# Side-chain preferences of an antibody Fv modelled against a helix-turn-helix protein

The target was a helix-turn-helix domain-containing protein. Its site combined a helical surface with neighbouring strands and loops, and presented both acidic and basic side chains to the binder, an antibody Fv. All structures and binding outcomes described here are computational estimates, and none was measured.

Target sequence: MPDNTFPQLDPLIHAPARLHILSLLAHATTLDFLYLLHATQLTRGNLSSHLSKLEQAGYIQIEKTFRGKYPLTLCRLTDTGREALRTYHQAMQSILDGLKPALFTPRKKKP

Starting Fv: VH: QVQLVQSGAEVKKPGSSVKVSCKASGGSFSIYSYHWVRQAPGQGLEWIGRIILRFNKINYNQKFKGRATITADKSTSTAYMELSSLRSEDTAVYYCARGGDRGTFILAYWGQGTLVTVSS VL: QIQLTQSPSSLSASVGDRVTITCSASSSVIDMYWYQQKPGKAPKAWIYWTNKLQSGVPSRFSGSGSGTDYTLTISSLQPEDFATYYCQQTYSYPFTFGGGTKVEIK

Binder residues carry the prefix H: or L: for the heavy or light chain, and residues without a prefix belong to the target. Numbering is sequential along each chain and follows no antibody scheme.

In the starting model, CDR-H2 surrounded the acidic E83, while CDR-H3 lay against D79 and T80 at the beginning of the same helix. The light chain also met this helix and extended over the strands, where L:D31 formed a salt bridge with R76 and L:K52 formed one with E63. Each mutant was made from the best design so far and ranked against it.

## The helix from D79 to T87

The first mutant combined H:I52→L + H:F105→K + L:D31→S. H:I52 had only grazed E83, whereas H:F105 had rested against D79, T80 and E83 and hydrogen-bonded to D79 through its backbone. L:D31 had paired with R76. The mutant ranked far worse than the start and was set aside. It could not be placed reliably on the target. Loss of the aromatic packing or of the salt bridge could explain this, but the three mutations were not separated.

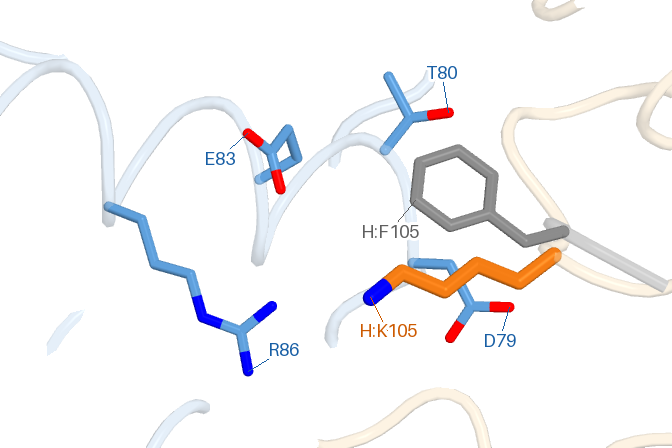
H:F105→K laid onto the earlier design's pose near D79, T80, E83 and R86, with the old side chain in gray, the new one in orange and target residues in blue. Dashes in these pictures mark polar contacts in a single prediction; the text counts only contacts that most of the models share.

H:K57→N replaced a CDR-H2 lysine that formed a salt bridge with E83 and a hydrogen bond with T87. Predicted affinity was lower, so the lysine stayed. No dependable pose emerged, but asparagine is neutral and shorter, and it probably could neither offset the charge of E83 nor span the same distance to the helix.

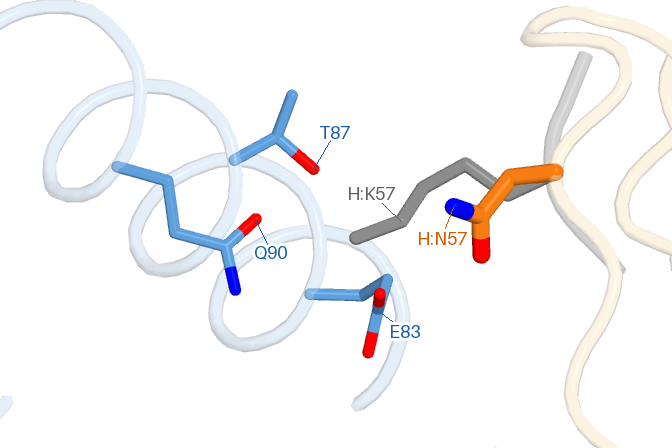
H:K57→N superimposed on the earlier pose, with E83, T87 and Q90.

In CDR-L3, L:Y91→W altered a residue whose backbone hydrogen-bonded to R86. This mutant ranked better and became the best design so far. The tryptophan kept the backbone bond and also lay against R82. Its broader ring system likely accounted for the gain, since an indole can cover the aliphatic stem or flat guanidinium group of an arginine.

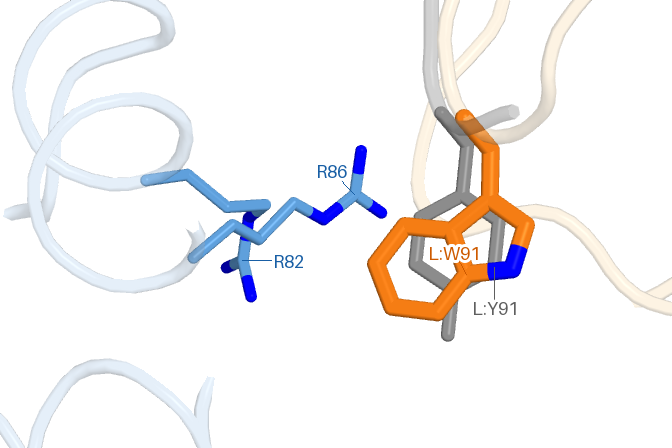
L:Y91→W beside R82 and R86.

With L:W91 in place, H:G103→S added a side chain in CDR-H3, where the glycine had made main-chain hydrogen bonds to the backbones of D79 and T80 and a further bond to T80. The mutation was predicted to impair binding severely and was not kept. Modelling gave no trustworthy complex. Such a close approach of two backbones may leave no room even for serine, or the loop may need a conformation that only glycine adopts readily.

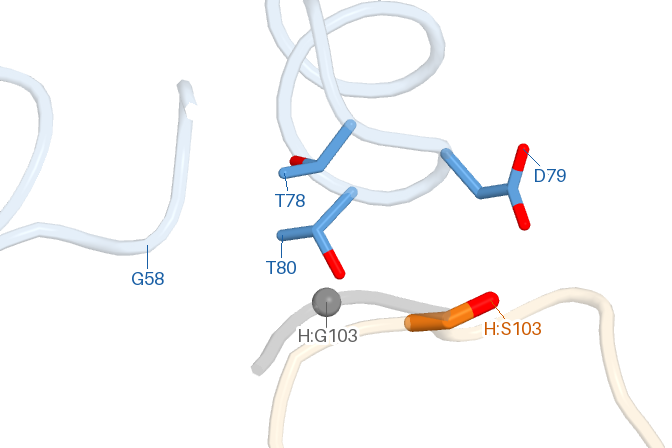
H:G103→S overlaid on the earlier pose among G58, T78, D79 and T80.

## The strands and the adjoining helix face

The next mutant carried H:R102→G + L:W49→Y + L:W91→Y. H:R102 in CDR-H3 had brushed Q61 and T78. L:W49 in CDR-L2 had covered Q61, R76 and T78 and hydrogen-bonded to D79, while L:W91 had contacted R82 and R86. The combination was expected to be a much weaker binder and was dropped. Its position on the target was uncertain. Restoring L:Y91 undid an earlier gain, a smaller ring at L:49 may have covered less of the strands, and glycine may have loosened CDR-H3, although the share of each is unknown.

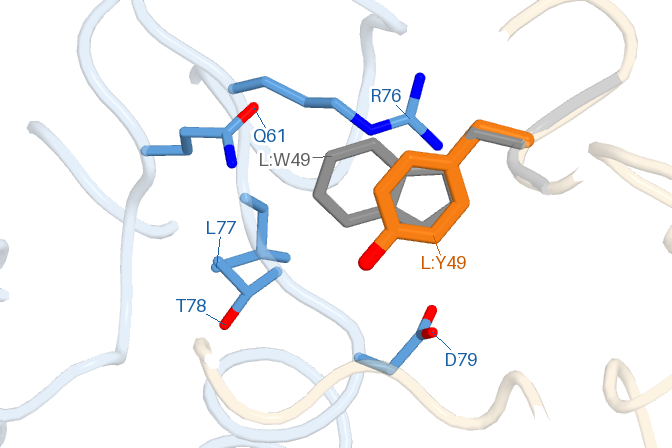
L:W49→Y placed on the earlier pose, with Q61, R76, T78 and D79.

H:I52→Y + H:R102→Q + H:T104→S changed two heavy-chain loops. In the best design so far, H:I52 sat against E83, while H:R102 made only glancing contact with Q61 and T78, as did H:T104 with D79. Predicted affinity was higher, and all three mutations were carried forward alongside L:W91. H:Y52 still lay on E83 and added a hydrogen bond to T80, H:Q102 hydrogen-bonded to Q61, and H:S104 remained at the margin of D79. The larger aromatic surface and the new polar contacts were both plausible causes, which this mutant alone could not distinguish.

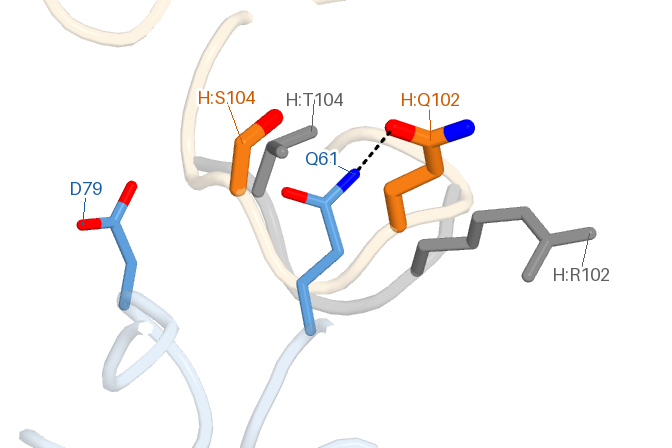
H:R102→Q and H:T104→S near Q61 and D79.

L:Y93→V removed a CDR-L3 tyrosine that hydrogen-bonded to E83. The mutation was predicted to improve binding and joined the best design so far. Valine made no persistent contact with the target, but H:K57 now packed against E83 in addition to forming its salt bridge. The smaller residue may have eased crowding around the glutamate and let the lysine settle closer, an indirect effect that could outweigh a lost hydrogen bond.

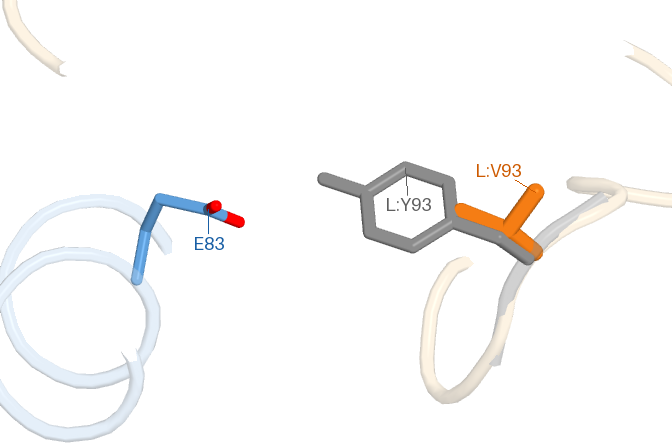
L:Y93→V shown with E83.

L:D31→Q exchanged the CDR-L1 aspartate that paired with R76 for a longer, neutral amide. This mutant ranked far worse, and the aspartate was retained. No reliable binding geometry was found. Glutamine can accept a hydrogen bond from arginine but cannot balance its charge, which suggests that the short acidic side chain was important here.

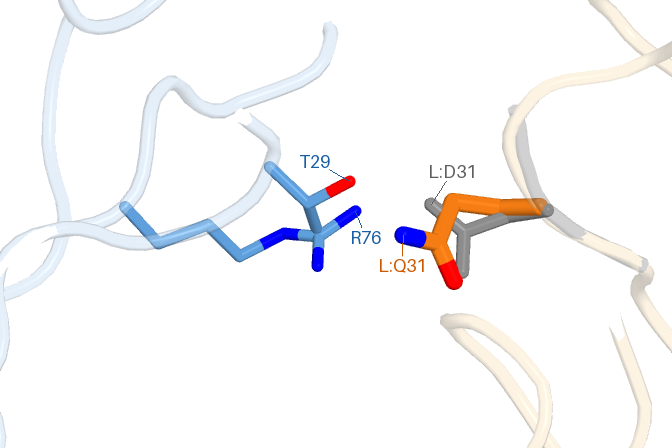
L:D31→Q laid onto the earlier pose beside T29 and R76.

## Contacts around Q61 and T80

H:Q102→S shortened the side chain that hydrogen-bonded to Q61. Predicted affinity was essentially unchanged, and the design kept H:Q102. Serine only skimmed Q61 and T78, so the glutamine's hydrogen bond appeared to contribute little, perhaps because water could satisfy the same groups.

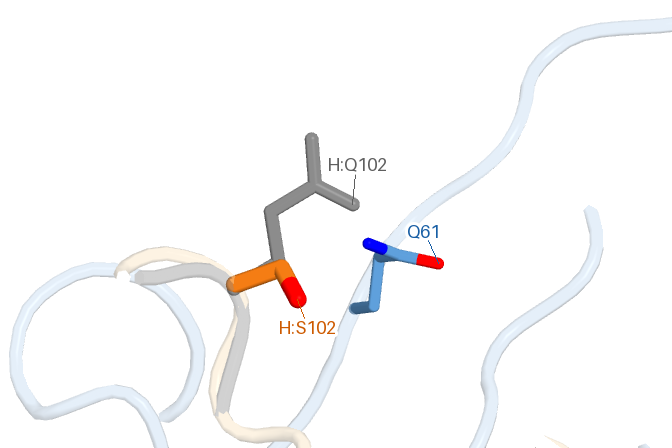
H:Q102→S next to Q61.

H:Y52→F took the hydroxyl from a tyrosine that bonded to T80 and rested on E83. The mutant ranked about the same, leaving tyrosine in place. Phenylalanine preserved the contact with E83 without the bond to T80. Thus each hydrogen bond gained with H:Y52 and H:Q102 seemed individually dispensable. The ring at H:52 remained a plausible source of that earlier gain, though it was never compared with isoleucine in isolation.

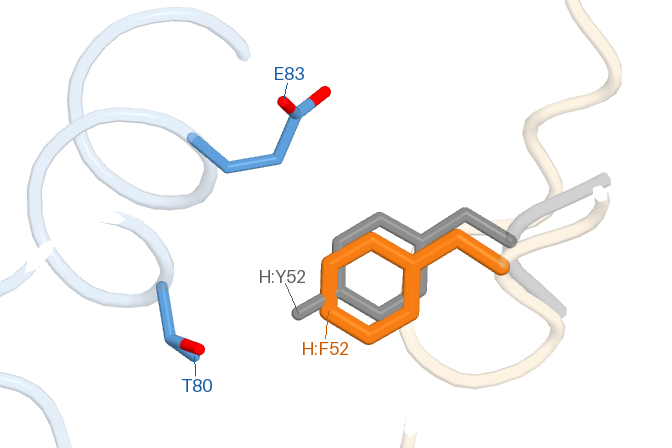
H:Y52→F with T80 and E83.

H:Y52→G + L:D31→P + L:T90→S involved the same tyrosine on T80 and E83, the aspartate paired with R76, and a CDR-L3 threonine that scarcely reached D79. Predicted affinity was far lower, and none of these mutations was adopted. The complex could not be modelled with confidence. Glycine removed the ring, and proline removed the charge while restricting the CDR-L1 backbone. Given the result for L:D31→Q, losing the aspartate might have been sufficient, so the cost of the other two mutations could not be judged.

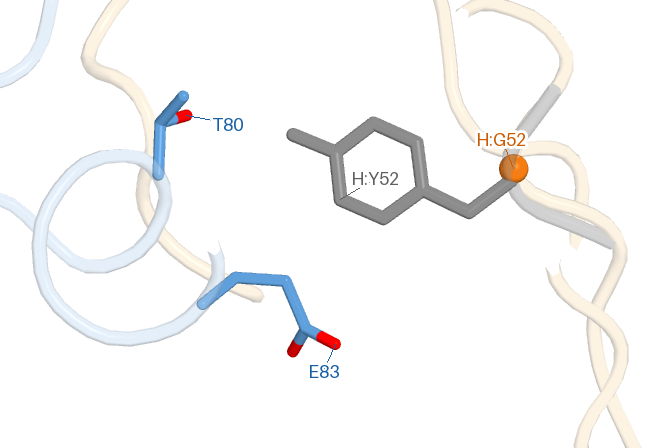
H:Y52→G superimposed on the earlier pose near T80 and E83.

Another combination, H:R54→L + L:Y33→H + L:W91→Q, spanned the site. H:R54 had hydrogen-bonded to the backbone of A57 and L:Y33 to D79, while L:W91 had lain against R82 with its backbone bonded to R86. This mutant ranked far below the best design so far and was discarded. It had no convincing pose, so any explanation rests on chemistry. Leucine has no side-chain hydrogen-bond donor, histidine has less reach than tyrosine, and glutamine lacks the broad face of tryptophan. Any of these differences may have contributed.

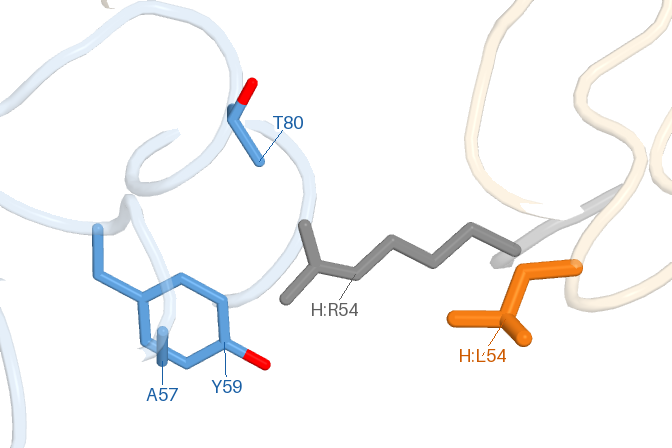
H:R54→L overlaid on the earlier pose with A57, Y59 and T80.

## The heavy chain at Q61 and E83

H:Q102→Y put an aromatic ring in place of the glutamine bonded to Q61. The mutant was expected to bind about as well as its parent and did not replace it. Tyrosine touched Q61 and T78 only lightly, suggesting that its extra bulk found no complementary surface.

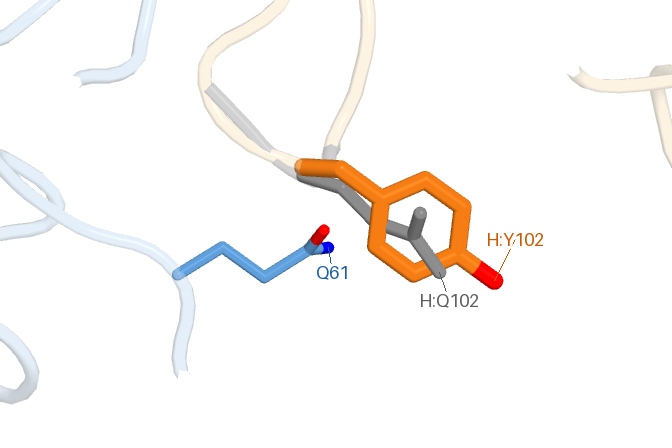
H:Q102→Y beside Q61.

H:R50→L substituted a hydrophobic residue for the CDR-H2 arginine that formed a salt bridge with E83. A weaker binder was predicted, so the arginine remained. Leucine had no lasting contact with the target, and the surrounding interactions shifted. H:Y52 and H:F55 lost their packing on E83 and gained packing on T80 and Y59, respectively. H:K57 acquired a hydrogen bond to Q90, while H:Q102 lost its bond to Q61. The arginine therefore probably helped to position CDR-H2 over E83 as well as complementing its charge.

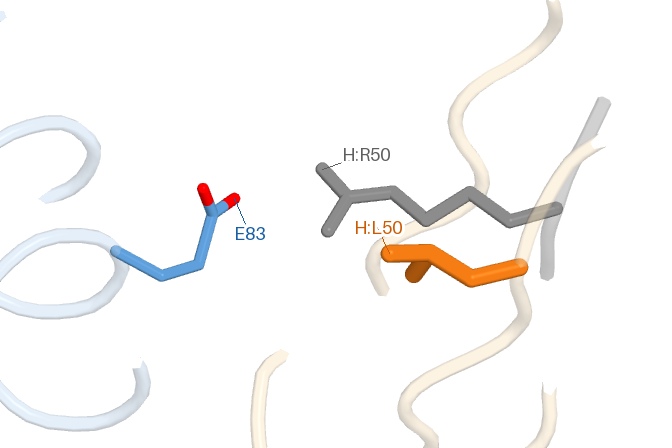
H:R50→L shown with E83.

H:Q102→K introduced a positive charge at the position that hydrogen-bonded to Q61. The ranking hardly moved, and glutamine was kept. Like serine and tyrosine, lysine made only marginal contact with Q61 and T78. Its tolerance suggests that removing the positive charge of H:R102 had not been the reason for the earlier gain.

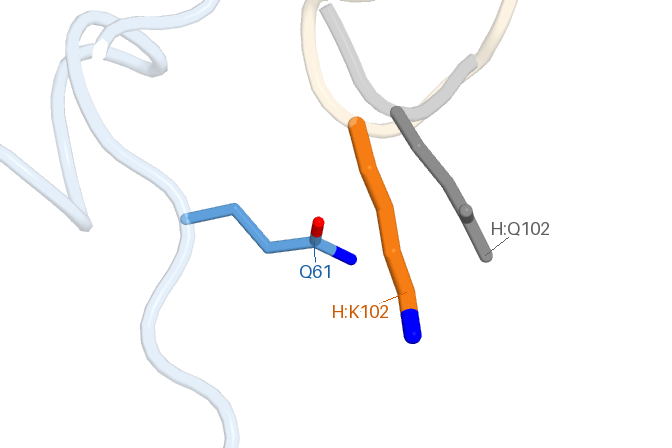
H:Q102→K near Q61.

## The interface as a whole

The best design overall carried H:I52→Y + H:R102→Q + H:T104→S + L:Y91→W + L:Y93→V. It ranked far better than the start, and its interface was predicted with moderate confidence.

Final Fv: VH: QVQLVQSGAEVKKPGSSVKVSCKASGGSFSIYSYHWVRQAPGQGLEWIGRIYLRFNKINYNQKFKGRATITADKSTSTAYMELSSLRSEDTAVYYCARGGDQGSFILAYWGQGTLVTVSS VL: QIQLTQSPSSLSASVGDRVTITCSASSSVIDMYWYQQKPGKAPKAWIYWTNKLQSGVPSRFSGSGSGTDYTLTISSLQPEDFATYYCQQTWSVPFTFGGGTKVEIK

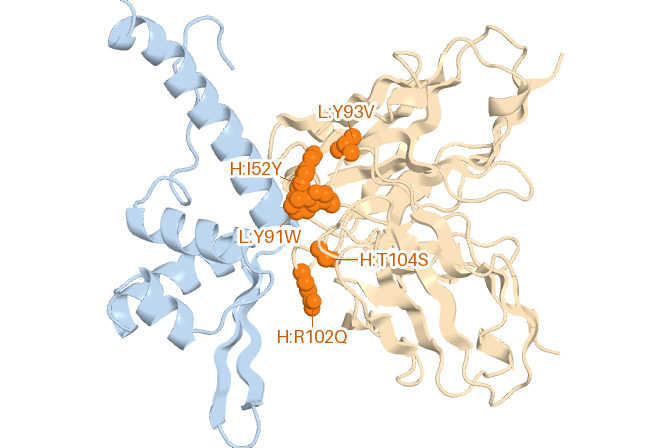
The whole final complex, with the target in pale blue, the binder in pale orange and the side chains that differ from the start as orange spheres.

The predictions favoured a binder that matched the charges on both parts of the site, with the long basic side chains of H:R50 and H:K57 at E83 and the acidic L:D31 at R76. They also favoured glycine at H:103, where the backbone met D79 and T80, and tryptophan over tyrosine at L:91 against R82. Tyrosine and phenylalanine served about equally at H:52, valine was preferred to tyrosine at L:93, and H:102 accepted small, aromatic, amide or basic side chains.

The rest of the modelled interface relied on aromatic packing by H:F55, H:F105 and L:W49, hydrogen bonds from H:R54 and L:Y33, and the salt bridge from L:K52. Support for these preferences was less direct, because the residues were changed only in combinations or not at all. The changes that the predictions most clearly advised against were neutralising the charged partners of E83 or R76 and adding a side chain at H:G103.